# RNase E/G thioredoxin-like domain: minibinder interface notes

The target is an RNase E/G thioredoxin-like domain-containing protein from a marine sediment metagenome.

Target sequence: MLRTSCSYCSGTGRVLSAETVSNMVLRKLEELCNTSRAEAVLLGVHPKVEENLSGAKMLLVKQLEKKGRKTIYIKSSKNIHIERIDVVAVGRLKEIKKIKQMFK

Starting binder, 85 residues: QEEEAADLFFSFILMRLFNGNSEADMKRALRELVRRNRRAFLRVSEDSVRDKFDRVRFSERYRRALRSILRLFLRLVRELAASSQ

Here is the predicted structure of the unmutated complex.
Amino acid sequence: MLRTSCSYCSGTGRVLSAETVSNMVLRKLEELCNTSRAEAVLLGVHPKVEENLSGAKMLLVKQLEKKGRKTIYIKSSKNIHIERIDVVAVGRLKEIKKIKQMFK
Amino acid sequence: QEEEAADLFFSFILMRLFNGNSEADMKRALRELVRRNRRAFLRVSEDSVRDKFDRVRFSERYRRALRSILRLFLRLVRELAASSQ
Repeated sequence: MLRTSCSYCSGTGRVLSAETVSNMVLRKLEELCNTSRAEAVLLGVHPKVEENLSGAKMLLVKQLEKKGRKTIYIKSSKNIHIERIDVVAVGRLKEIKKIKQMFK
Repeated sequence: QEEEAADLFFSFILMRLFNGNSEADMKRALRELVRRNRRAFLRVSEDSVRDKFDRVRFSERYRRALRSILRLFLRLVRELAASSQ
């Protein structure tokens, strides 16, 4: 018990996996769906995290969209650290959709 | 034309912020954008730019950078208007 917790706090500098971060994204999205009245959200993540979310986890994202009555856009950039989950903007669907299209 | 200029400014800024450009690099690139598109920016409405900024709730990290860049943009637009009279 003690050894397990302390090994992660030893300052080894380990980074979380893309799969672990993608699960954190799902938790962040659930939080946003429960607390925000906005119609849409745009997230920025690392490309490896986006790959995880667009695969097997896409159904879970779609379920959160329905439950929260929100549209969720996810975009990636290599300049976003793999552990970082960037809430770029929230707002009305029309405005967020326009912003998302600017990243093509 | 006013709507086009505001949209050009926002697409320029958001694309670069999302791709990790520094504030300094963005300010440098913004000066070039305004120089290349002088006619479009001569008649931009400051209120329309502010209204677009207010309609979207950006995260605090993005909001700080956007405000700094917006201040430079509005100064450049005012300088363009002054020099054209």

Every structure and every binding outcome on this page is computed, not measured in a laboratory.

## Helix 1 and the loop before helix 5

The first variant makes two swaps in the starting design, F18→Y and R57→Y. F18 sits on helix 1 of the binder and packs into a largely nonpolar pocket of the target, lined by G44, K75, S76, S77, I80, V88 and F103. R57 lies in the loop before helix 5, where its backbone pairs with the backbone of the target's V90 and its side chain rests on the same residue. Incorporating F18→Y and R57→Y is predicted to reduce affinity, so the starting design stays the parent. The model does not place either tyrosine reliably, so there are no new contacts to read. One possible reason is that Y18 brings a polar hydroxyl into a pocket that F18 fills with a plain ring, but the two swaps are not separated here.

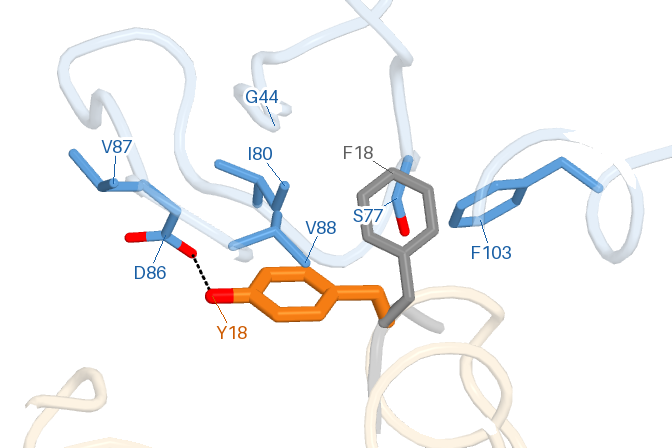
Close-up of F18→Y, with the old side chain in gray, the new one in orange and the target's G44, S77, I80, D86, V87, V88 and F103 in blue. These views use one predicted model apiece and draw its polar contacts as dashes; a bond that most other predictions lack is treated as absent in the text.

The next variant changes S11→Y, also on helix 1. In the parent, this small serine touches only the target's M102. Once the S11→Y variant is adopted, the binder is predicted to bind the target about as before, and the parent is kept. Y11 reaches further than serine did, packing on K98 and I99 as well as M102. The extra contact brings no predicted gain, perhaps because a large side chain at this spot gives up about as much as it earns.

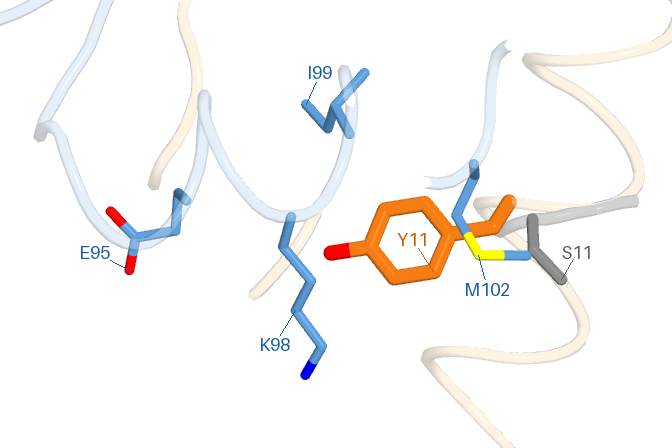
Close-up of S11→Y beside the target's E95, K98, I99 and M102.

The third variant pairs N19→T with F58→W. N19 is near the end of helix 1, and its backbone hydrogen-bonds to the target's N79. F58 is in the loop, packed on the target's A89 and I99. After N19→T and F58→W, the binder is expected to show a loss in affinity relative to the parent, which is retained. Neither new residue settles into a dependable position in the model. Tryptophan is bulkier than phenylalanine and may not fit the space F58 occupies, though N19→T could equally be at fault.

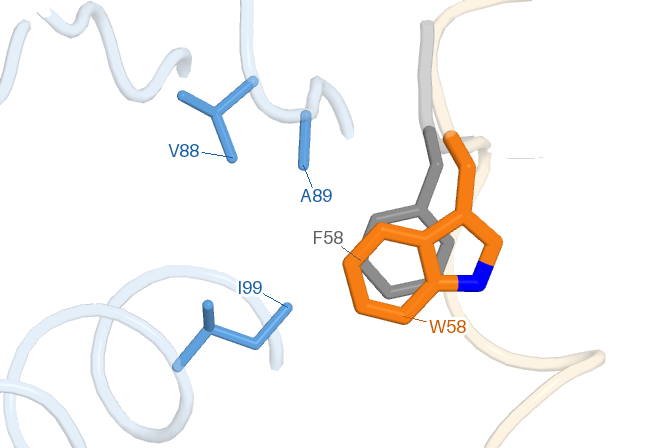
Close-up of F58→W with the target's V88, A89 and I99.

## Helix 5 and its loop

Y62 is on helix 5. It hydrogen-bonds to the target's D86 and packs on D86 and V88. The variant here is a single swap, Y62→V. Incorporating it is predicted to reduce affinity, and the parent does not change. The model gives no trustworthy placement for V62. Valine has neither the hydroxyl nor the ring of tyrosine, so it cannot make the hydrogen bond to D86 and offers less surface to V88. Because this swap stands alone, the predicted loss belongs to position 62.

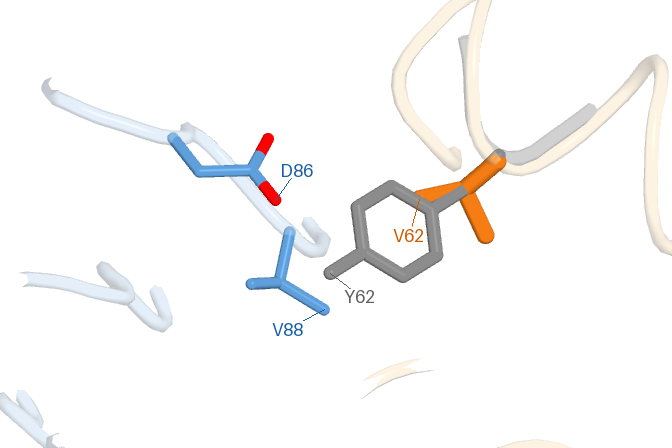
Close-up of Y62→V at the target's D86 and V88.

The following variant swaps two loop residues, R57→E and S59→G. R57 has the V90 contacts already described. S59 uses its side chain to hydrogen-bond to the backbone of the target's V87, while its own backbone pairs with that of V88. Once the R57→E and S59→G variant is adopted, the binder is predicted to bind the target far more tightly. Both swaps are carried forward, and the parent now has E57 and G59. E57 keeps the backbone pairing and the packing on V90. G59 loses the side-chain bond, but its backbone now pairs with both V87 and V88. Glycine's flexibility may help the loop lie along the target strand, although the model does not show how much of the gain comes from each swap.

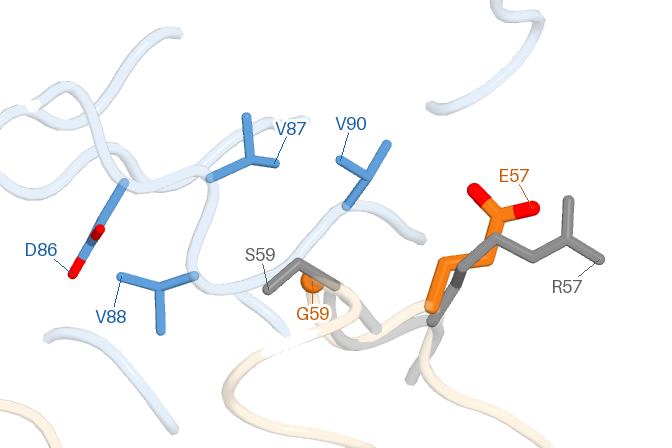
Close-up of R57→E and S59→G along the target's D86, V87, V88 and V90.

Working from that new parent, the next variant makes E57→A and R61→E. E57 pairs with and packs on V90. R61, on helix 5, forms a salt bridge with the target's D86 and sits near the like-charged R84. After E57→A and R61→E, the binder is predicted to show a large loss in affinity relative to the parent, which stands. A57 preserves both V90 contacts. E61 reverses the charges, gaining a salt bridge with R84 but facing D86 with a matching negative charge. That new repulsion is a likely contributor, though the loss of the acid at 57 cannot be ruled out.

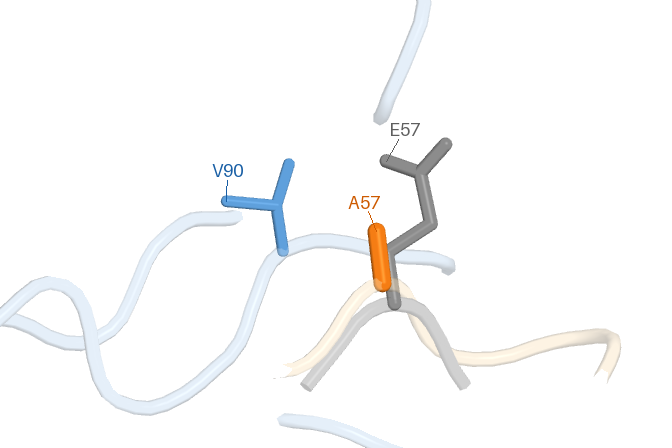
Close-up of E57→A next to the target's V90.

Next come K52→R, on helix 4, and Y62→F. K52 lies near the target's K98, a like charge, while Y62 bonds to D86 and packs on D86 and V88. Incorporating K52→R and Y62→F is predicted to reduce affinity, leaving the parent in place. R52 is still close to K98 with the same charge. F62 keeps the packing on D86 and V88 but loses the hydrogen bond, and elsewhere the binder's F10 picks up contact with M102. The missing hydroxyl at 62 is the clearest difference, and it agrees with the earlier result for valine.

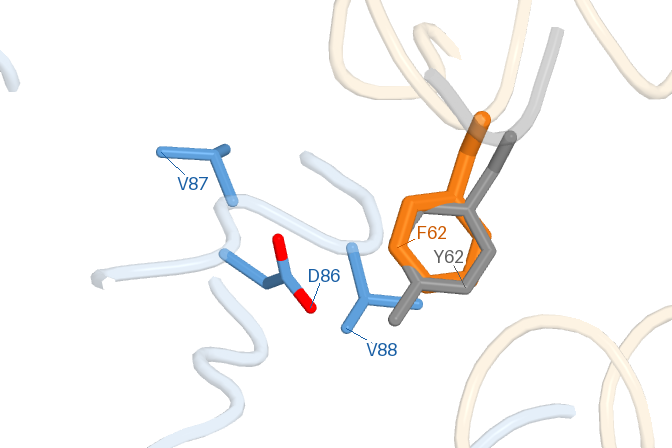
Close-up of Y62→F with the target's D86, V87 and V88.

## The target-facing side of helix 1

This variant combines F10→E and L14→H. F10 has no steady contact with the target in the parent. L14 packs on the target's I99 and F103. Once the F10→E and L14→H variant is adopted, the binder is predicted to bind the target far more loosely, and the parent holds. E10 does gain a salt bridge with K98, and H14 packs on I99 and M102 instead of I99 and F103. Meanwhile F18 loses its contacts with G44, K75 and S76. The new salt bridge probably does not repay the disturbance to F18's pocket.

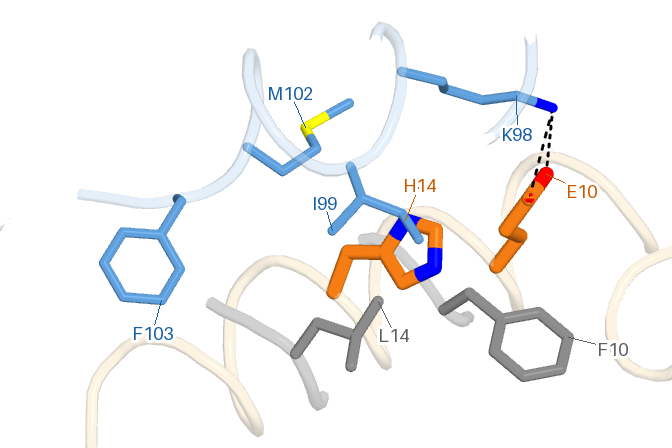
Close-up of F10→E and L14→H near the target's K98, I99, M102 and F103.

The pocket itself is changed next, with F18→T and N19→S. F18 fills the space between G44, K75, S76, S77, I80, V88 and F103. In this parent, N19 hydrogen-bonds to S77 through its side chain and to N79 through its backbone. After F18→T and N19→S, the binder is predicted to show a severe loss in affinity compared with the parent, which is kept. T18 packs only on F103, though its backbone now bonds to S77 and N79. S19 keeps the backbone bond to N79 but not the bond to S77. Threonine is probably too small to fill the space left by the phenylalanine ring.

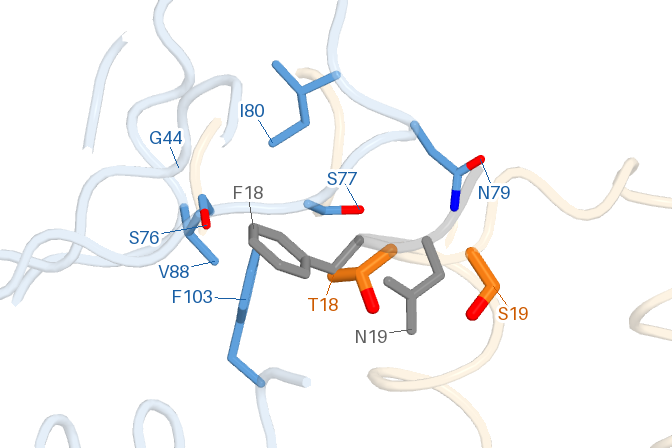
Close-up of F18→T and N19→S around the target's G44, S76, S77, N79, I80, V88 and F103.

N19→E is then tried by itself. As above, N19 bonds to the target's S77 and N79. Incorporating N19→E is not expected to alter affinity noticeably, and the parent carries on with N19. E19 makes the same two hydrogen bonds, one from its side chain to S77 and one from its backbone to N79. With the contacts matched, a similar prediction is unsurprising.

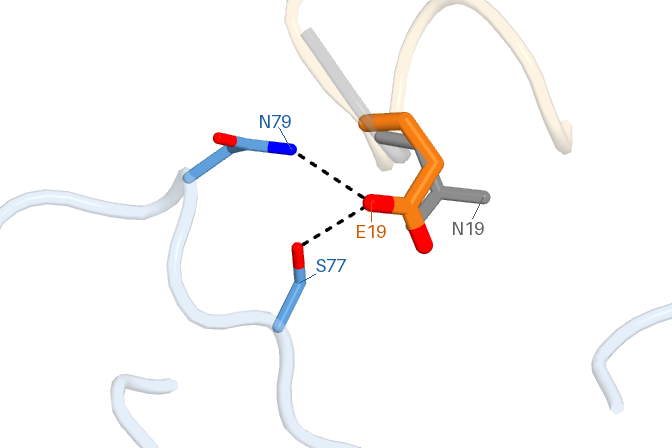
Close-up of N19→E with the target's S77 and N79.

The next pair is L14→F and V56→I. L14 packs on I99 and F103, and V56, in the loop, packs on the target's E95 and I99. Once the L14→F and V56→I variant is adopted, the binder is predicted to bind the target much more loosely, so neither swap is kept. I56 holds the same contacts as valine. F14 trades F103 for V88 while staying on I99. The larger ring may crowd this part of helix 1, but the added bulk at 56 could also matter.

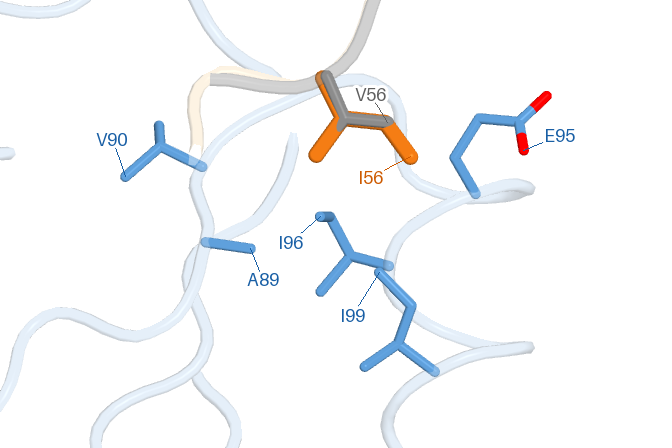
Close-up of V56→I beside the target's A89, V90, E95, I96 and I99.

Position 14 is now swapped alone, L14→T, again starting from leucine's packing on I99 and F103. After L14→T, the binder is predicted to show a clear gain in affinity over the parent. The swap is carried forward, and the parent now has T14 along with E57 and G59. T14 still packs on I99 and F103. Nearby, D7 now packs on K98 while sitting close to the like-charged E95, and L8 packs on M102. A smaller side chain at 14 may let the helix settle closer to the target.

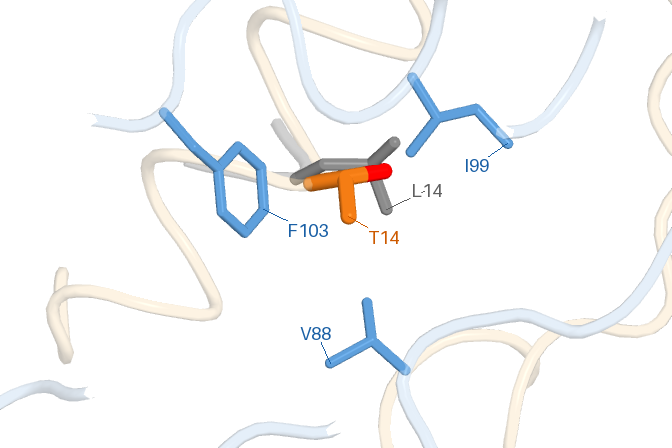
Close-up of L14→T with the target's V88, I99 and F103.

The new parent is then given T14→F and F18→Q. T14 touches I99 and F103, while F18 fills its usual pocket and its backbone bonds to S77. Incorporating T14→F and F18→Q is predicted to reduce affinity sharply, and the parent remains. F14 packs on I99 and M102. Q18 packs on F103 and K104, bonds through its side chain to the backbone of K104, and bonds through its backbone to S77 and N79. The contacts that D7 had gained with E95 and K98, and L8 with M102, disappear. Glutamine's polar side chain is likely a poor replacement for a ring in a mostly nonpolar pocket, and the bulk at 14 may add to the loss.

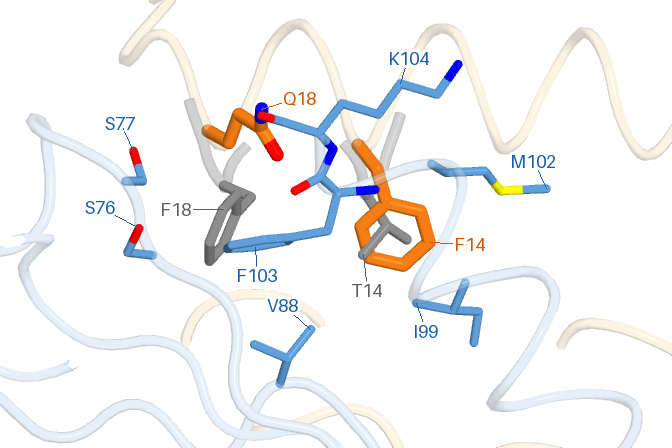
Close-up of T14→F and F18→Q among the target's S76, S77, V88, I99, M102, F103 and K104.

## Helix 4, helix 1 and the loop

R55→F and Y62→L come together in the next variant. R55, on helix 4, forms a salt bridge with the target's E95. Y62 bonds to D86 and packs on D86 and V88. Once the R55→F and Y62→L variant is adopted, the binder is predicted to bind the target far more loosely, and the parent is unchanged. The model finds no reliable position for either new side chain. Both swaps replace a polar group that has a partner on the target with a purely nonpolar one, which probably costs the salt bridge and the hydrogen bond.

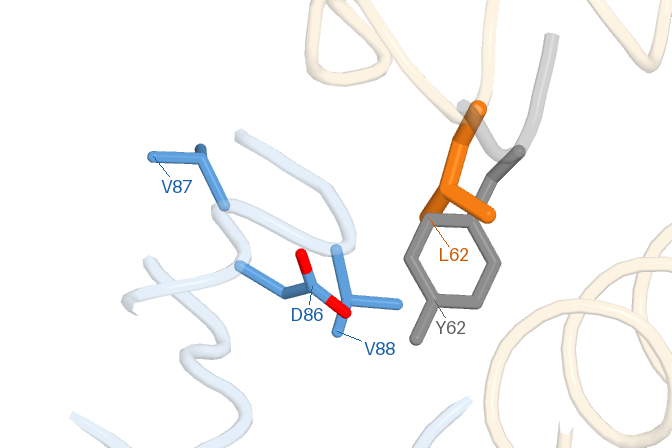
Close-up of Y62→L near the target's D86, V87 and V88.

The variant after that makes F12→Y, on helix 1, and F58→E, in the loop. F12 packs on the target's M102, and F58 on A89 and I99. After F12→Y and F58→E, the binder is predicted to show a heavy loss in affinity relative to the parent, which continues. Neither residue can be placed with confidence. A negative charge facing A89 and I99 is the more obvious problem, though the contribution of Y12 is not isolated.

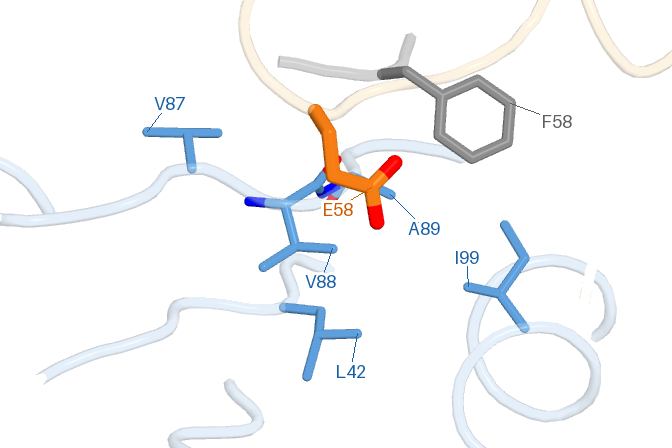
Close-up of F58→E, with the variant laid onto the earlier design's pose, beside the target's L42, V87, V88, A89 and I99.

T14→W and Y62→F are combined next. T14 packs on I99 and F103, and Y62 holds D86 and V88 as before. Incorporating T14→W and Y62→F is predicted to cut affinity by a large amount, so the parent keeps both of its residues. W14 spreads over V88, I99, M102 and F103, and the binder's V56 gains contact with A89. F62 still packs on D86 and V88 without the hydrogen bond, and the nearby D7 and L8 contacts are lost. The wide tryptophan ring may push helix 1 out of its preferred position, and the lost bond at 62 may add to the cost.

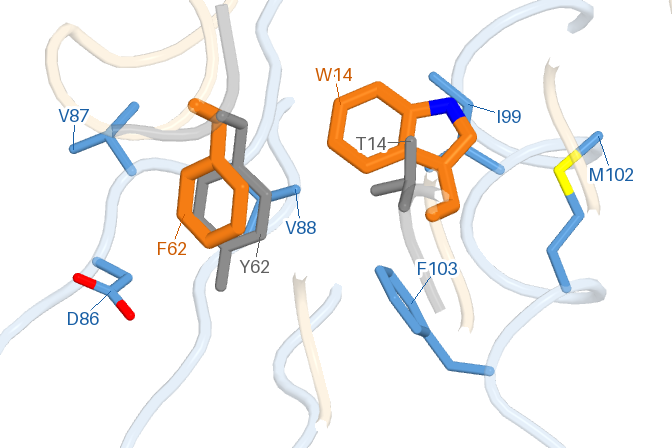
Close-up of T14→W and Y62→F with the target's D86, V87, V88, I99, M102 and F103.

## Helix 1 and the turn into helix 5

N19→E returns, this time in the parent that carries T14. Here N19 has only its backbone bond to the target's N79. Once the N19→E variant is adopted, the binder is predicted to bind the target much as before, and N19 stays in the parent. E19 keeps the bond to N79 and adds a side-chain bond to S77. That one extra polar contact, at a site where the backbone already holds on, seems to count for little.

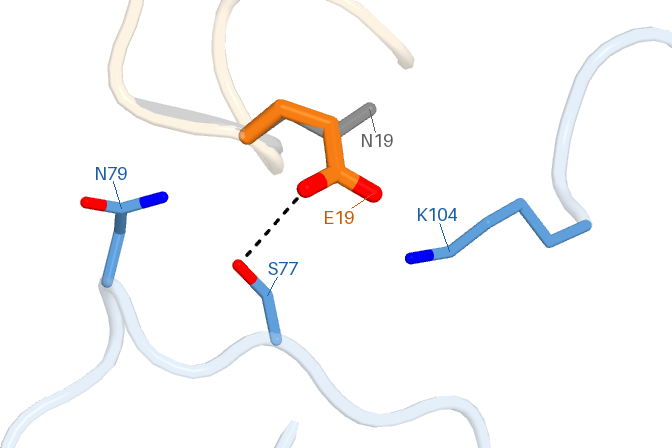
Close-up of N19→E with the target's S77, N79 and K104.

The next variant makes G59→A and R61→K. G59 pairs through its backbone with V87 and V88, and R61 forms its salt bridge with D86 close to R84. After G59→A and R61→K, the binder is predicted to show a very large loss in affinity relative to the parent, which is retained. A59 pairs only with V88, on which it also packs. K61 keeps the salt bridge with D86 and the nearness to R84, while Y62 no longer packs on D86. The added methyl group at 59 may interfere with the pairing to V87, but lysine at 61 could share the blame.

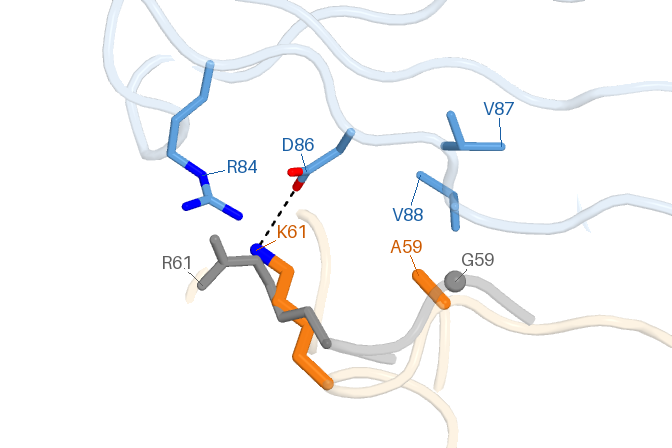
Close-up of G59→A and R61→K at the target's R84, D86, V87 and V88.

The last variant swaps A6→I and R16→L, both on helix 1 and neither in steady contact with the target. Incorporating A6→I and R16→L is predicted to boost affinity, and both are carried forward. I6 and L16 do not touch the target either. The visible change is at S11, which gives up its side-chain bonds to the backbones of I99 and M102 and its packing on M102, and gains a hydrogen bond to Q101. These contacts do not explain the gain. Two more nonpolar side chains might steady the binder's own fold, but that is only a guess.

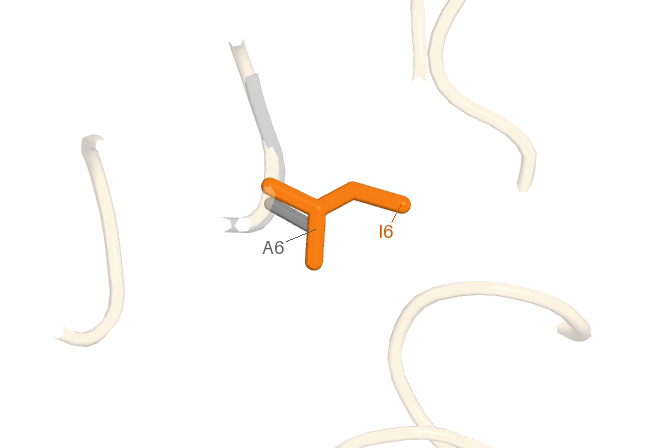
Close-up of A6→I, where no target residue is close enough to be drawn.

## The finished design

The overall best is this last variant, which carries A6→I, L14→T, R16→L, R57→E and S59→G. It is predicted to bind far more tightly than the starting design.

Final binder: QEEEAIDLFFSFITMLLFNGNSEADMKRALRELVRRNRRAFLRVSEDSVRDKFDRVEFGERYRRALRSILRLFLRLVRELAASSQ

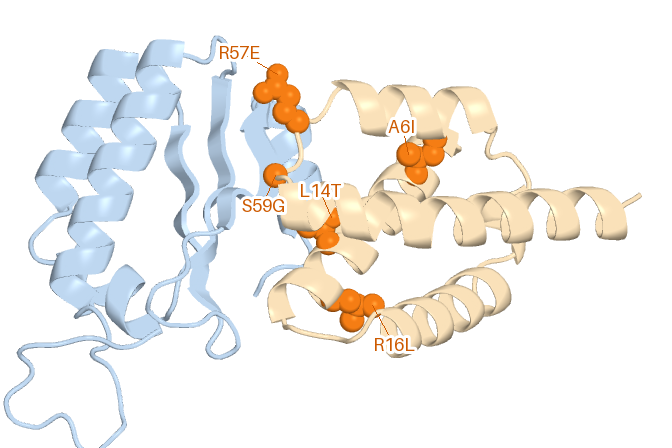
The whole final complex, with the target in pale blue, the binder in pale orange and the side chains that differ from the start shown as orange spheres.

## What this target wants from a binder

The predictions favor a nonpolar aromatic ring at position 18, in the pocket formed by G44, K75, S76, S77, I80, V88 and F103. Tyrosine, threonine and glutamine there all come with predicted losses, although each was tried beside another swap. Position 14 favors a modest side chain. Threonine alone improves on leucine, while histidine, phenylalanine and tryptophan appear only in variants that fare far worse, always in company.

The loop should run along the target strand from V87 to V90. Glycine at 59 goes with the broadest backbone pairing, and alanine there is best avoided, with the caution that R61 changed at the same time. Glutamate at 57 arrived with that glycine, so its own value is unsettled. F58 suits the nonpolar patch of A89 and I99, and both tryptophan and glutamate appear there only in weaker paired variants.

On helix 5, D86 calls for a tyrosine at 62, which can both bond and pack. Valine alone is predicted to be worse, and phenylalanine and leucine also come with losses. A positive charge at 61 suits D86, and arginine is the safer choice, since the variants with glutamate or lysine both fall far behind. On helix 4, K52 and R55 form salt bridges with E95 in the final model, and the one variant that removes R55's charge is much weaker, though it also changes Y62.

Some positions are forgiving. S11 accepts tyrosine and N19 accepts glutamate with little predicted change. More contacts do not guarantee a better design, as the tyrosine at 11 and the salt bridge from E10 both show. Residues facing away from the target can matter too, as positions 6 and 16 suggest, even when the contacts cannot say why.